# Editing a minibinder against a Bacillaceae group-specific protein

Target, group-specific protein from Bacillaceae: MFDPTAFDNLKTVLEGAVYDADLDGSISVTGRKDLVDLAAMSRVYEIQFQLKESKDAAAVFRLAMSLPELSGELLKTNDVHSCEIGLTFHEKGPEEFTFAKRMIEEDWGVNFKVRHQVMYDVPFKEYSHVYHVQFGRSISEDHVDDLMAMTEHAITTLEKIAEGGS

Starting binder: SNPEMKPVEQLKAIMEYFLDLMEEIVRQLPQMADEMERIAKIQQKKIRKVLEGFTPEQQKKVYAIMEEFSKRFEKFLAQYQQ

This is the structural model for those sequences.
């Protein structure tokens, strides 16, 4: 059975974990979005953070609840409330090709592919890199400890990106 | 509970969540009533598309819920329109 508070509970856990790291002085929260799409019947929460000492790279967590694939097949075996979880890393720099994609894949393990997007304006100034960690799965309230661990691990990954990507 | 009806119950809970939210928006901002009515029509189209994956029995129950919620919303909006 769907519980409309599951999204809020997962958001609270994620927000708490990120802000605890902000309070510790490891990171700074640099953005938050909580968006409702009434027409699509969906909701998205994002929280963005950077290392206190490095402004060239950022991480963004995304939680999404949508009116997706409510086919009988997807919901027959799952009575656990869930949200889509996403993680992206962002950096800017002079090089079109970086080793950050491989580093992130190594850091998060062989089960999580990383999609790499490279963007630039015309006239050229620098490249913007976005690395999407593709979990390919939803997260539920039963996975609160996993979400907290993911937050800690994302900070470690961000440190590695900052060291190697500037 | 009936496992076959779990997708219907889940969809009903989502529909009610957004209906409650839209009613509250109109209470706070009465001039939004016409826009919320337009959005409700868009939501109905999206739900009909989702229903293509449901069994006929499931579809019948969801259409009854949609009719019930549509009547509730029309009655609610009448307080703020005209």
């Amino acid at each position: 059975m769907f519980d409309p508070t599951a999204f809020d509970n997962l958001k609270t856990v994620l927000e708490g974990a990120v802000y605890d790291a902000d309070l510790d002085g490891s990171i700074s929260v640099t953005g938050r979005k909580d968006l409702v799409d009434l027409a699509a019947m969906s909701r998205v929460y994002e929280i963005q953070f950077q290392l206190k000492e490095s402004k060239d790279a950022a991480a963004v967590f995304r939680l999404a609840m949508s009116l997706p694939e409510l086919s009988g097949e997807l919901l027959k075996t799952n009575d656990v409330h869930s949200c889509e979880i996403g993680l992206t890393f962002h950096e800017k720099g002079p090089e079109e090709f970086t080793f950050a994609k491989r580093m992130i894949e190594e850091d998060w393990g062989v089960n999580f592919k990383v999609r790499h997007q490279v963007m630039y304006d015309v006239p050229f100034k620098e490249y913007s890199h976005v690395y999407h960690v593709q979990f390919g799965r939803s997260i539920s309230e039963d996975h609160v400890d996993d979400l907290m661990a993911m937050t800690e691990h994302a900070i470690t990954t961000l440190e590695k990106i900052a060291e190697g990507g500037s | 509970s009936n496992p076959e009806m779990k997708p219907v119950e889940q969809l009903k809970a989502i529909m009610e969540y957004f209906l409650d939210l839209m009613e509250e928006i109109v209470r706070q901002l009465p001039q939004m009533a016409d826009e919320m009515e337009r959005i409700a029509k868009i939501q109905q189209k999206k739900i009909r598309k989702v229903l293509e994956g449901f069994t006929p029995e499931q579809q019948k129950k969801v259409y009854a819920i949609m009719e019930e919620f549509s009547k509730r919303f029309e009655k609610f909006l009448a307080q703020y329109q005209q």

All structures and binding outcomes here are computed, not measured.

## Trial 1: L11M+F18G+I42L

Binder F18 rests against target L38, M41 and S42, while L11 grazes target L67 and I42 meets target A39. How would binding shift with L11M+F18G+I42L?

Result: It would likely weaken greatly, and no reliable bound pose emerges. Losing the F18 ring is a plausible cause, though the edits are not separated.

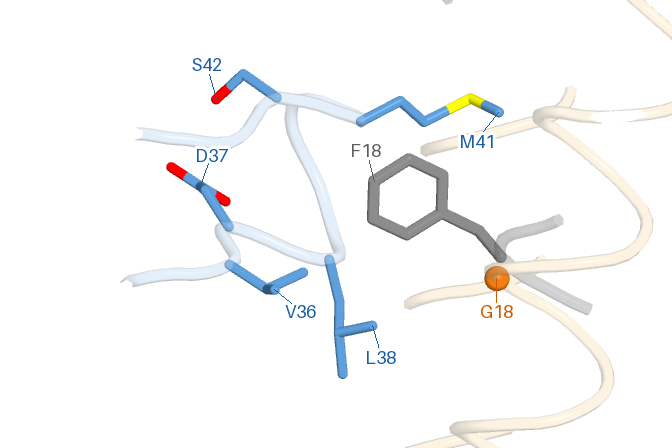
F18G near target L38, M41 and S42, with the old side chain gray, the new residue orange and the target blue. Throughout, dashed lines are the polar contacts of just the one model drawn; the discussion ignores those that don't recur across predictions.

## Trial 2: A13Q+I14V

Binder A13 skims target F2, and I14 contacts target L67. Does A13Q+I14V improve the fit?

Result: No, predicted binding is about the same, so the starting binder remains the running best. Q13 reaches target F2 and V14 contacts target L70, apparently rearranging the packing without net benefit.

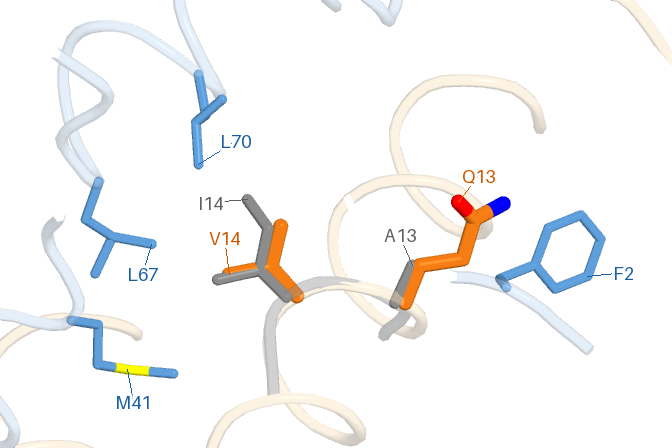
A13Q+I14V with target F2, M41, L67 and L70.

## Trial 3: F18S+I47D

Binder F18 and I47 both lean on target M41. Is binding lower or higher after F18S+I47D?

Result: Far lower, by prediction, with no dependable pose. A small polar serine and a charged aspartate probably make poor partners for the nonpolar methionine.

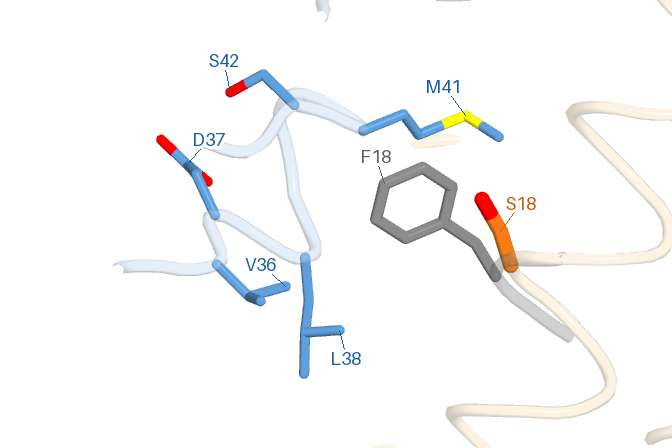
F18S laid onto the earlier design's pose, near target L38, M41 and S42.

## Trial 4: L11I+Q43F

Binder Q43 hydrogen-bonds to the target's L38 backbone and touches its M41, while L11 brushes target L67. Does L11I+Q43F outperform the running best?

Result: No, it is predicted to underperform badly, and its placement is uncertain. Phenylalanine's side chain cannot supply that hydrogen bond, which may contribute.

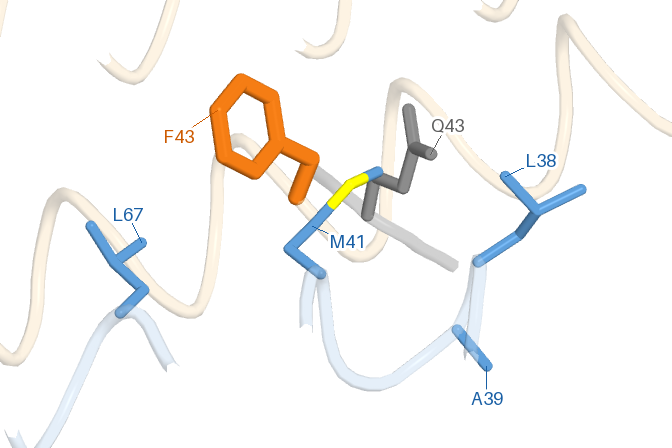
Q43F with target L38, A39, M41 and L67.

## Trial 5: Q10N+A13P

In the binder's first helix, Q10 contacts target L75 and A13 just reaches target F2. Does Q10N+A13P improve recognition of the target?

Result: No, predicted recognition worsens sharply, without a trustworthy pose. Proline lacks the backbone hydrogen used in helical bonding and may distort this helix, while asparagine shortens the reach of position 10.

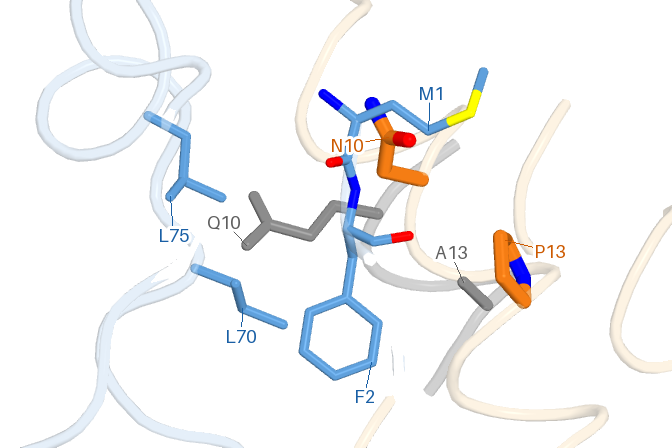
Q10N+A13P laid onto the earlier design's pose, near target M1, F2, L70 and L75.

## Trial 6: K6I+I39T

Binder K6 lightly touches target N78, and I39 sits against target L38. How would binding shift with K6I+I39T?

Result: It would likely weaken greatly, and the complex cannot be modelled reliably. The smaller, more polar threonine may cover target L38 poorly, though losing the lysine could also matter.

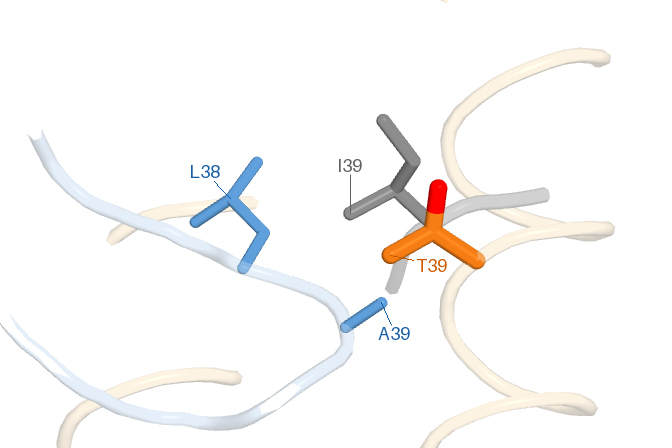
I39T beside target L38 and A39.

## Trial 7: P7Y+A13V

Binder P7 has no consistent target contact, and A13 only grazes target F2. Does P7Y+A13V improve complementarity?

Result: No, computed binding is essentially unchanged, and neither edit is kept. Y7 lies against target L74 and L75 and hydrogen-bonds to the L74 backbone, while V13 makes no lasting contact. The contacts do not explain the lack of gain.

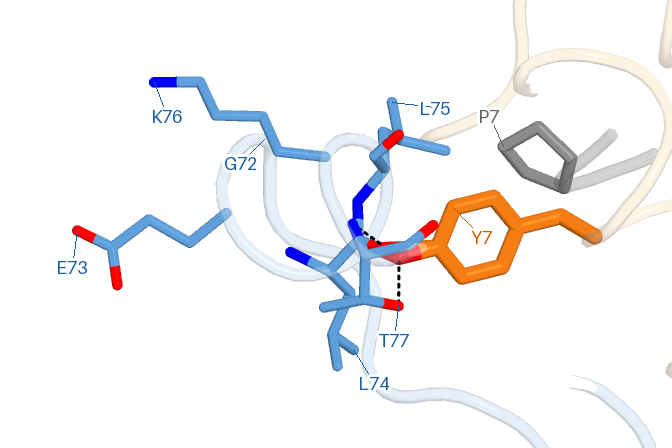
P7Y with target G72 through T77.

## Trial 8: I14W+K46N

Binder I14 touches target L67, and K46 touches target A40 and L67. Is binding lower or higher after I14W+K46N?

Result: Far higher, by prediction, and this becomes the running best. W14 contacts target P4, T5, M41, R43, M65 and L70 and hydrogen-bonds to the M41 backbone. N46 hydrogen-bonds to the backbone of target A39. The broad indole probably fills space that isoleucine leaves open, although either edit may contribute.

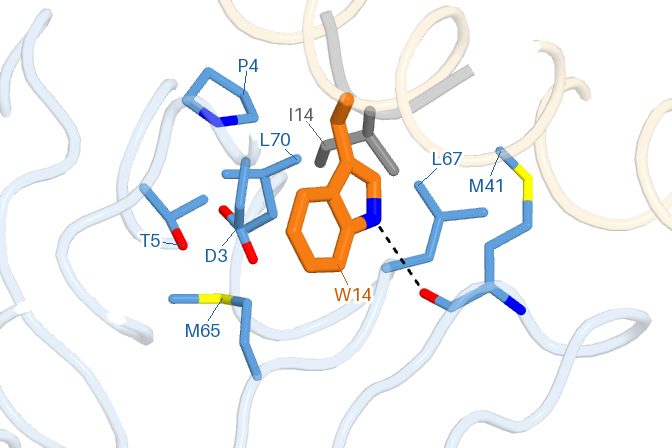
I14W among target P4, T5, M41, M65 and L70.

## Trial 9: D20E+L21Y

In the new running best, binder D20 touches target M1, and L21 touches target M1 and L38. Does D20E+L21Y outperform that design?

Result: No, it is predicted to underperform. E20 only brushes target M1 and F2, while Y21 keeps the old partners and adds target V36. Looser contact at position 20 or extra bulk at 21 may outweigh that addition.

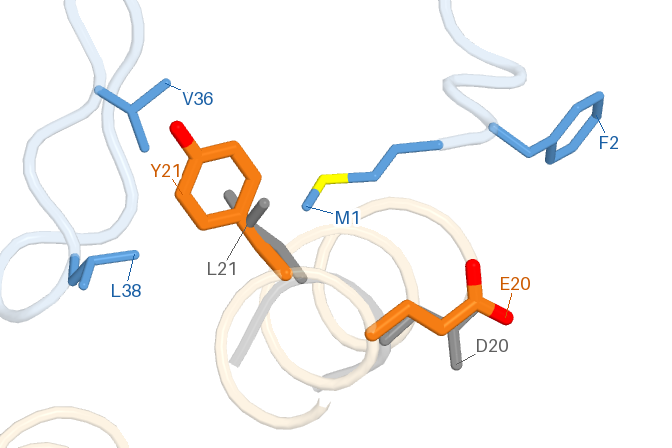
D20E+L21Y with target M1, F2, V36 and L38.

## Trial 10: F18L+F54Y

Binder F18 covers target V36, L38, M41 and S42, and loop residue F54 meets target L75. Does F18L+F54Y confer improved recognition?

Result: No, predicted recognition is much worse. Y54 still meets target L75, but L18 retains only target M41, and binder W14 loses target T5 and L70. Leucine's hydrophobicity alone seems unable to replace the broad ring.

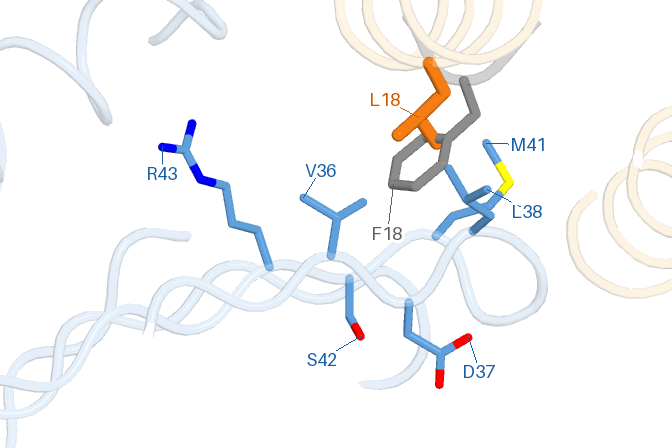
F18L with target V36, L38, M41 and S42.

## Trial 11: A13K+I42V+I47T

Binder A13, I42 and I47 contact target P4, A39 and M41, respectively. How would binding shift with A13K+I42V+I47T?

Result: It would probably strengthen, and all three edits join the running best. K13 touches target M1 and forms a salt bridge with target D3, while binder Q10 gains hydrogen bonds to the backbones of target F2 and V80. V42 keeps target A39, and T47 only skims target M41 and L67. The new polar contacts plausibly drive the gain, but no edit is tested alone.

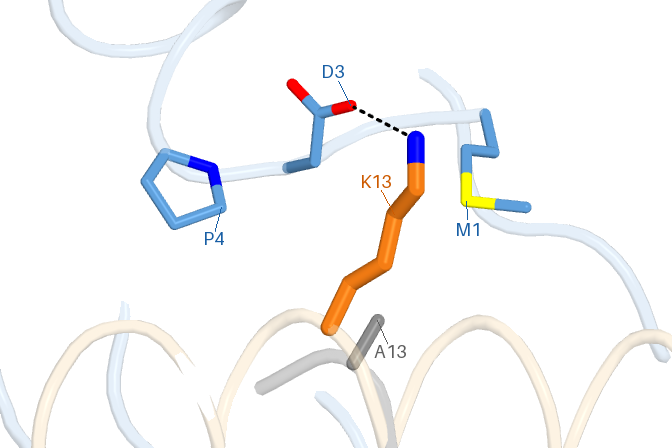
A13K with target M1, D3 and P4.

## Trial 12: E9R+Y17V

Binder E9 grazes target M1, while Y17 rests on target P4 and hydrogen-bonds to target R43. Does E9R+Y17V improve the fit?

Result: No, predicted binding worsens greatly. Neither new residue holds a target contact, and binder Q10 loses its backbone hydrogen bonds to the target. Valine probably fails for want of tyrosine's reach and hydroxyl.

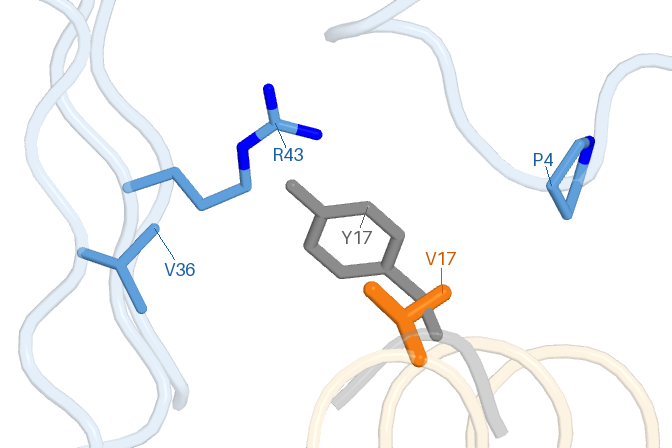
Y17V with target P4, V36 and R43.

## Trial 13: Y17M+V50F

Binder Y17 engages target P4 and R43, and V50 nestles against target L67, P68 and S71. Is binding lower or higher after Y17M+V50F?

Result: Much lower, as computed. M17 touches target R43 without the hydrogen bond, and F50 keeps target L67 and S71 but loses P68. The missing hydroxyl, the bulk at position 50, or both may be responsible.

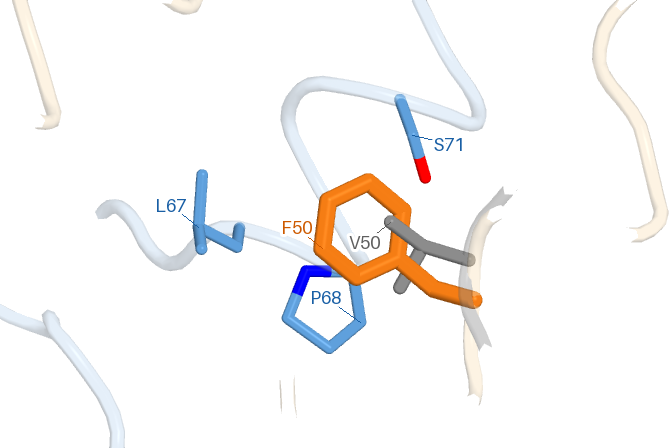
V50F with target L67, P68 and S71.

## Trial 14: Q43L+G53P

Binder Q43 hydrogen-bonds to the target's L38 backbone and contacts its A39 and M41. Binder loop residue G53 skims target L75. Does Q43L+G53P outperform the running best?

Result: No, it is expected to fall far short. L43 preserves the packing but loses the hydrogen bond, and P53 meets target S71. Together with trial 4, this suggests the bond matters, though proline may also reshape the loop.

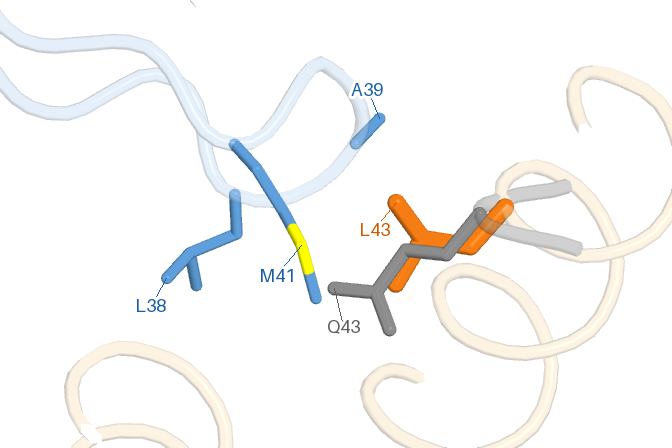
Q43L with target L38, A39 and M41.

## Trial 15: F18V+L21W+V42R

Binder F18 and L21 share target V36 and L38, with F18 also reaching target M41 and S42. Binder V42 meets target A39. Does F18V+L21W+V42R improve recognition?

Result: No, modelled recognition drops steeply. V18 loses target V36 and S42, W21 loses target L38, and R42 keeps target A39. Poorer coverage of this largely nonpolar patch is a likely cause.

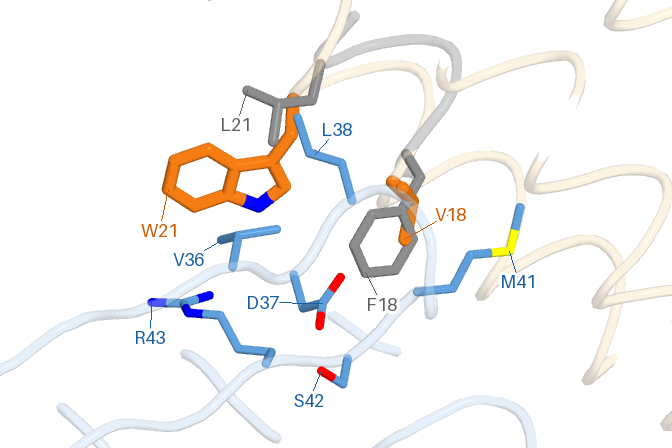
F18V+L21W with target V36, L38, M41 and S42.

## Trial 16: W14I+L29H+T47I

Binder W14 contacts target D3, P4, R43, M65, L67 and L70 and hydrogen-bonds to the target's M41 backbone. Binder L29 has no stable target contact, and T47 brushes target M41 and L67. How would binding shift with W14I+L29H+T47I?

Result: It would likely weaken greatly. I14 keeps only target L70, H29 stays unengaged, and I47 regains target M41. Since binder N46 remains, the drop points toward the lost tryptophan without isolating it.

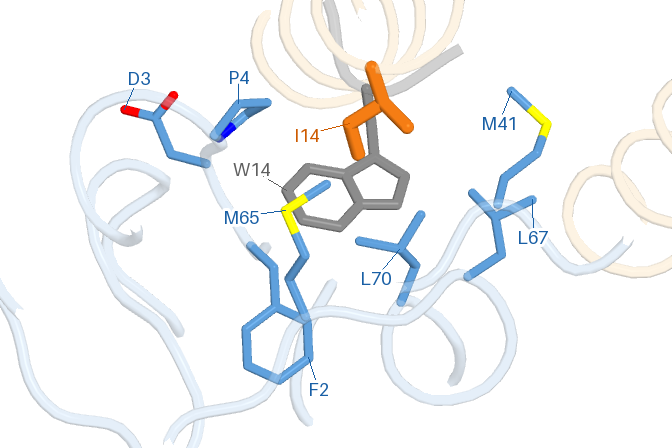
W14I among target D3, P4, M41, M65, L67 and L70.

## What does this target want from a binder?

The best design comes from trial 11, carries A13K+I14W+I42V+K46N+I47T, and is predicted to bind far better than the start.

Final binder: SNPEMKPVEQLKKWMEYFLDLMEEIVRQLPQMADEMERIAKVQQKNTRKVLEGFTPEQQKKVYAIMEEFSKRFEKFLAQYQQ

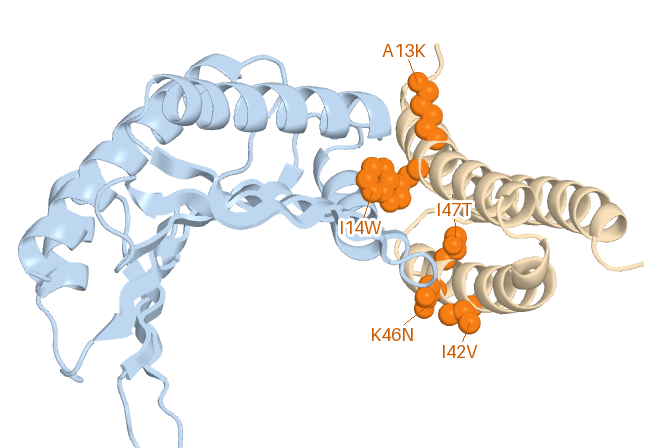
The final complex, with the target pale blue, the binder pale orange and side chains changed from the start as orange spheres.

The predictions favor large aromatic side chains on the binder's first helix: W14 between target P4, M65 and L70, Y17 hydrogen-bonding to target R43, and F18 across target V36, L38 and M41. Aliphatic binder residues L21 and I39 help cover target L38, and compact V50 sits by target L67 and P68.

They also favor well-placed polar partners around this core: binder K13 opposite target D3, and the amides of binder Q10, Q43 and N46 bonding to the target's backbone.

The predictions argue against shrinking binder positions 14, 17 or 18, removing the hydrogen-bonding group at 43, or putting proline at 13. Extra contacts alone need not help. Because every trial combines edits, these preferences for individual positions remain inferences.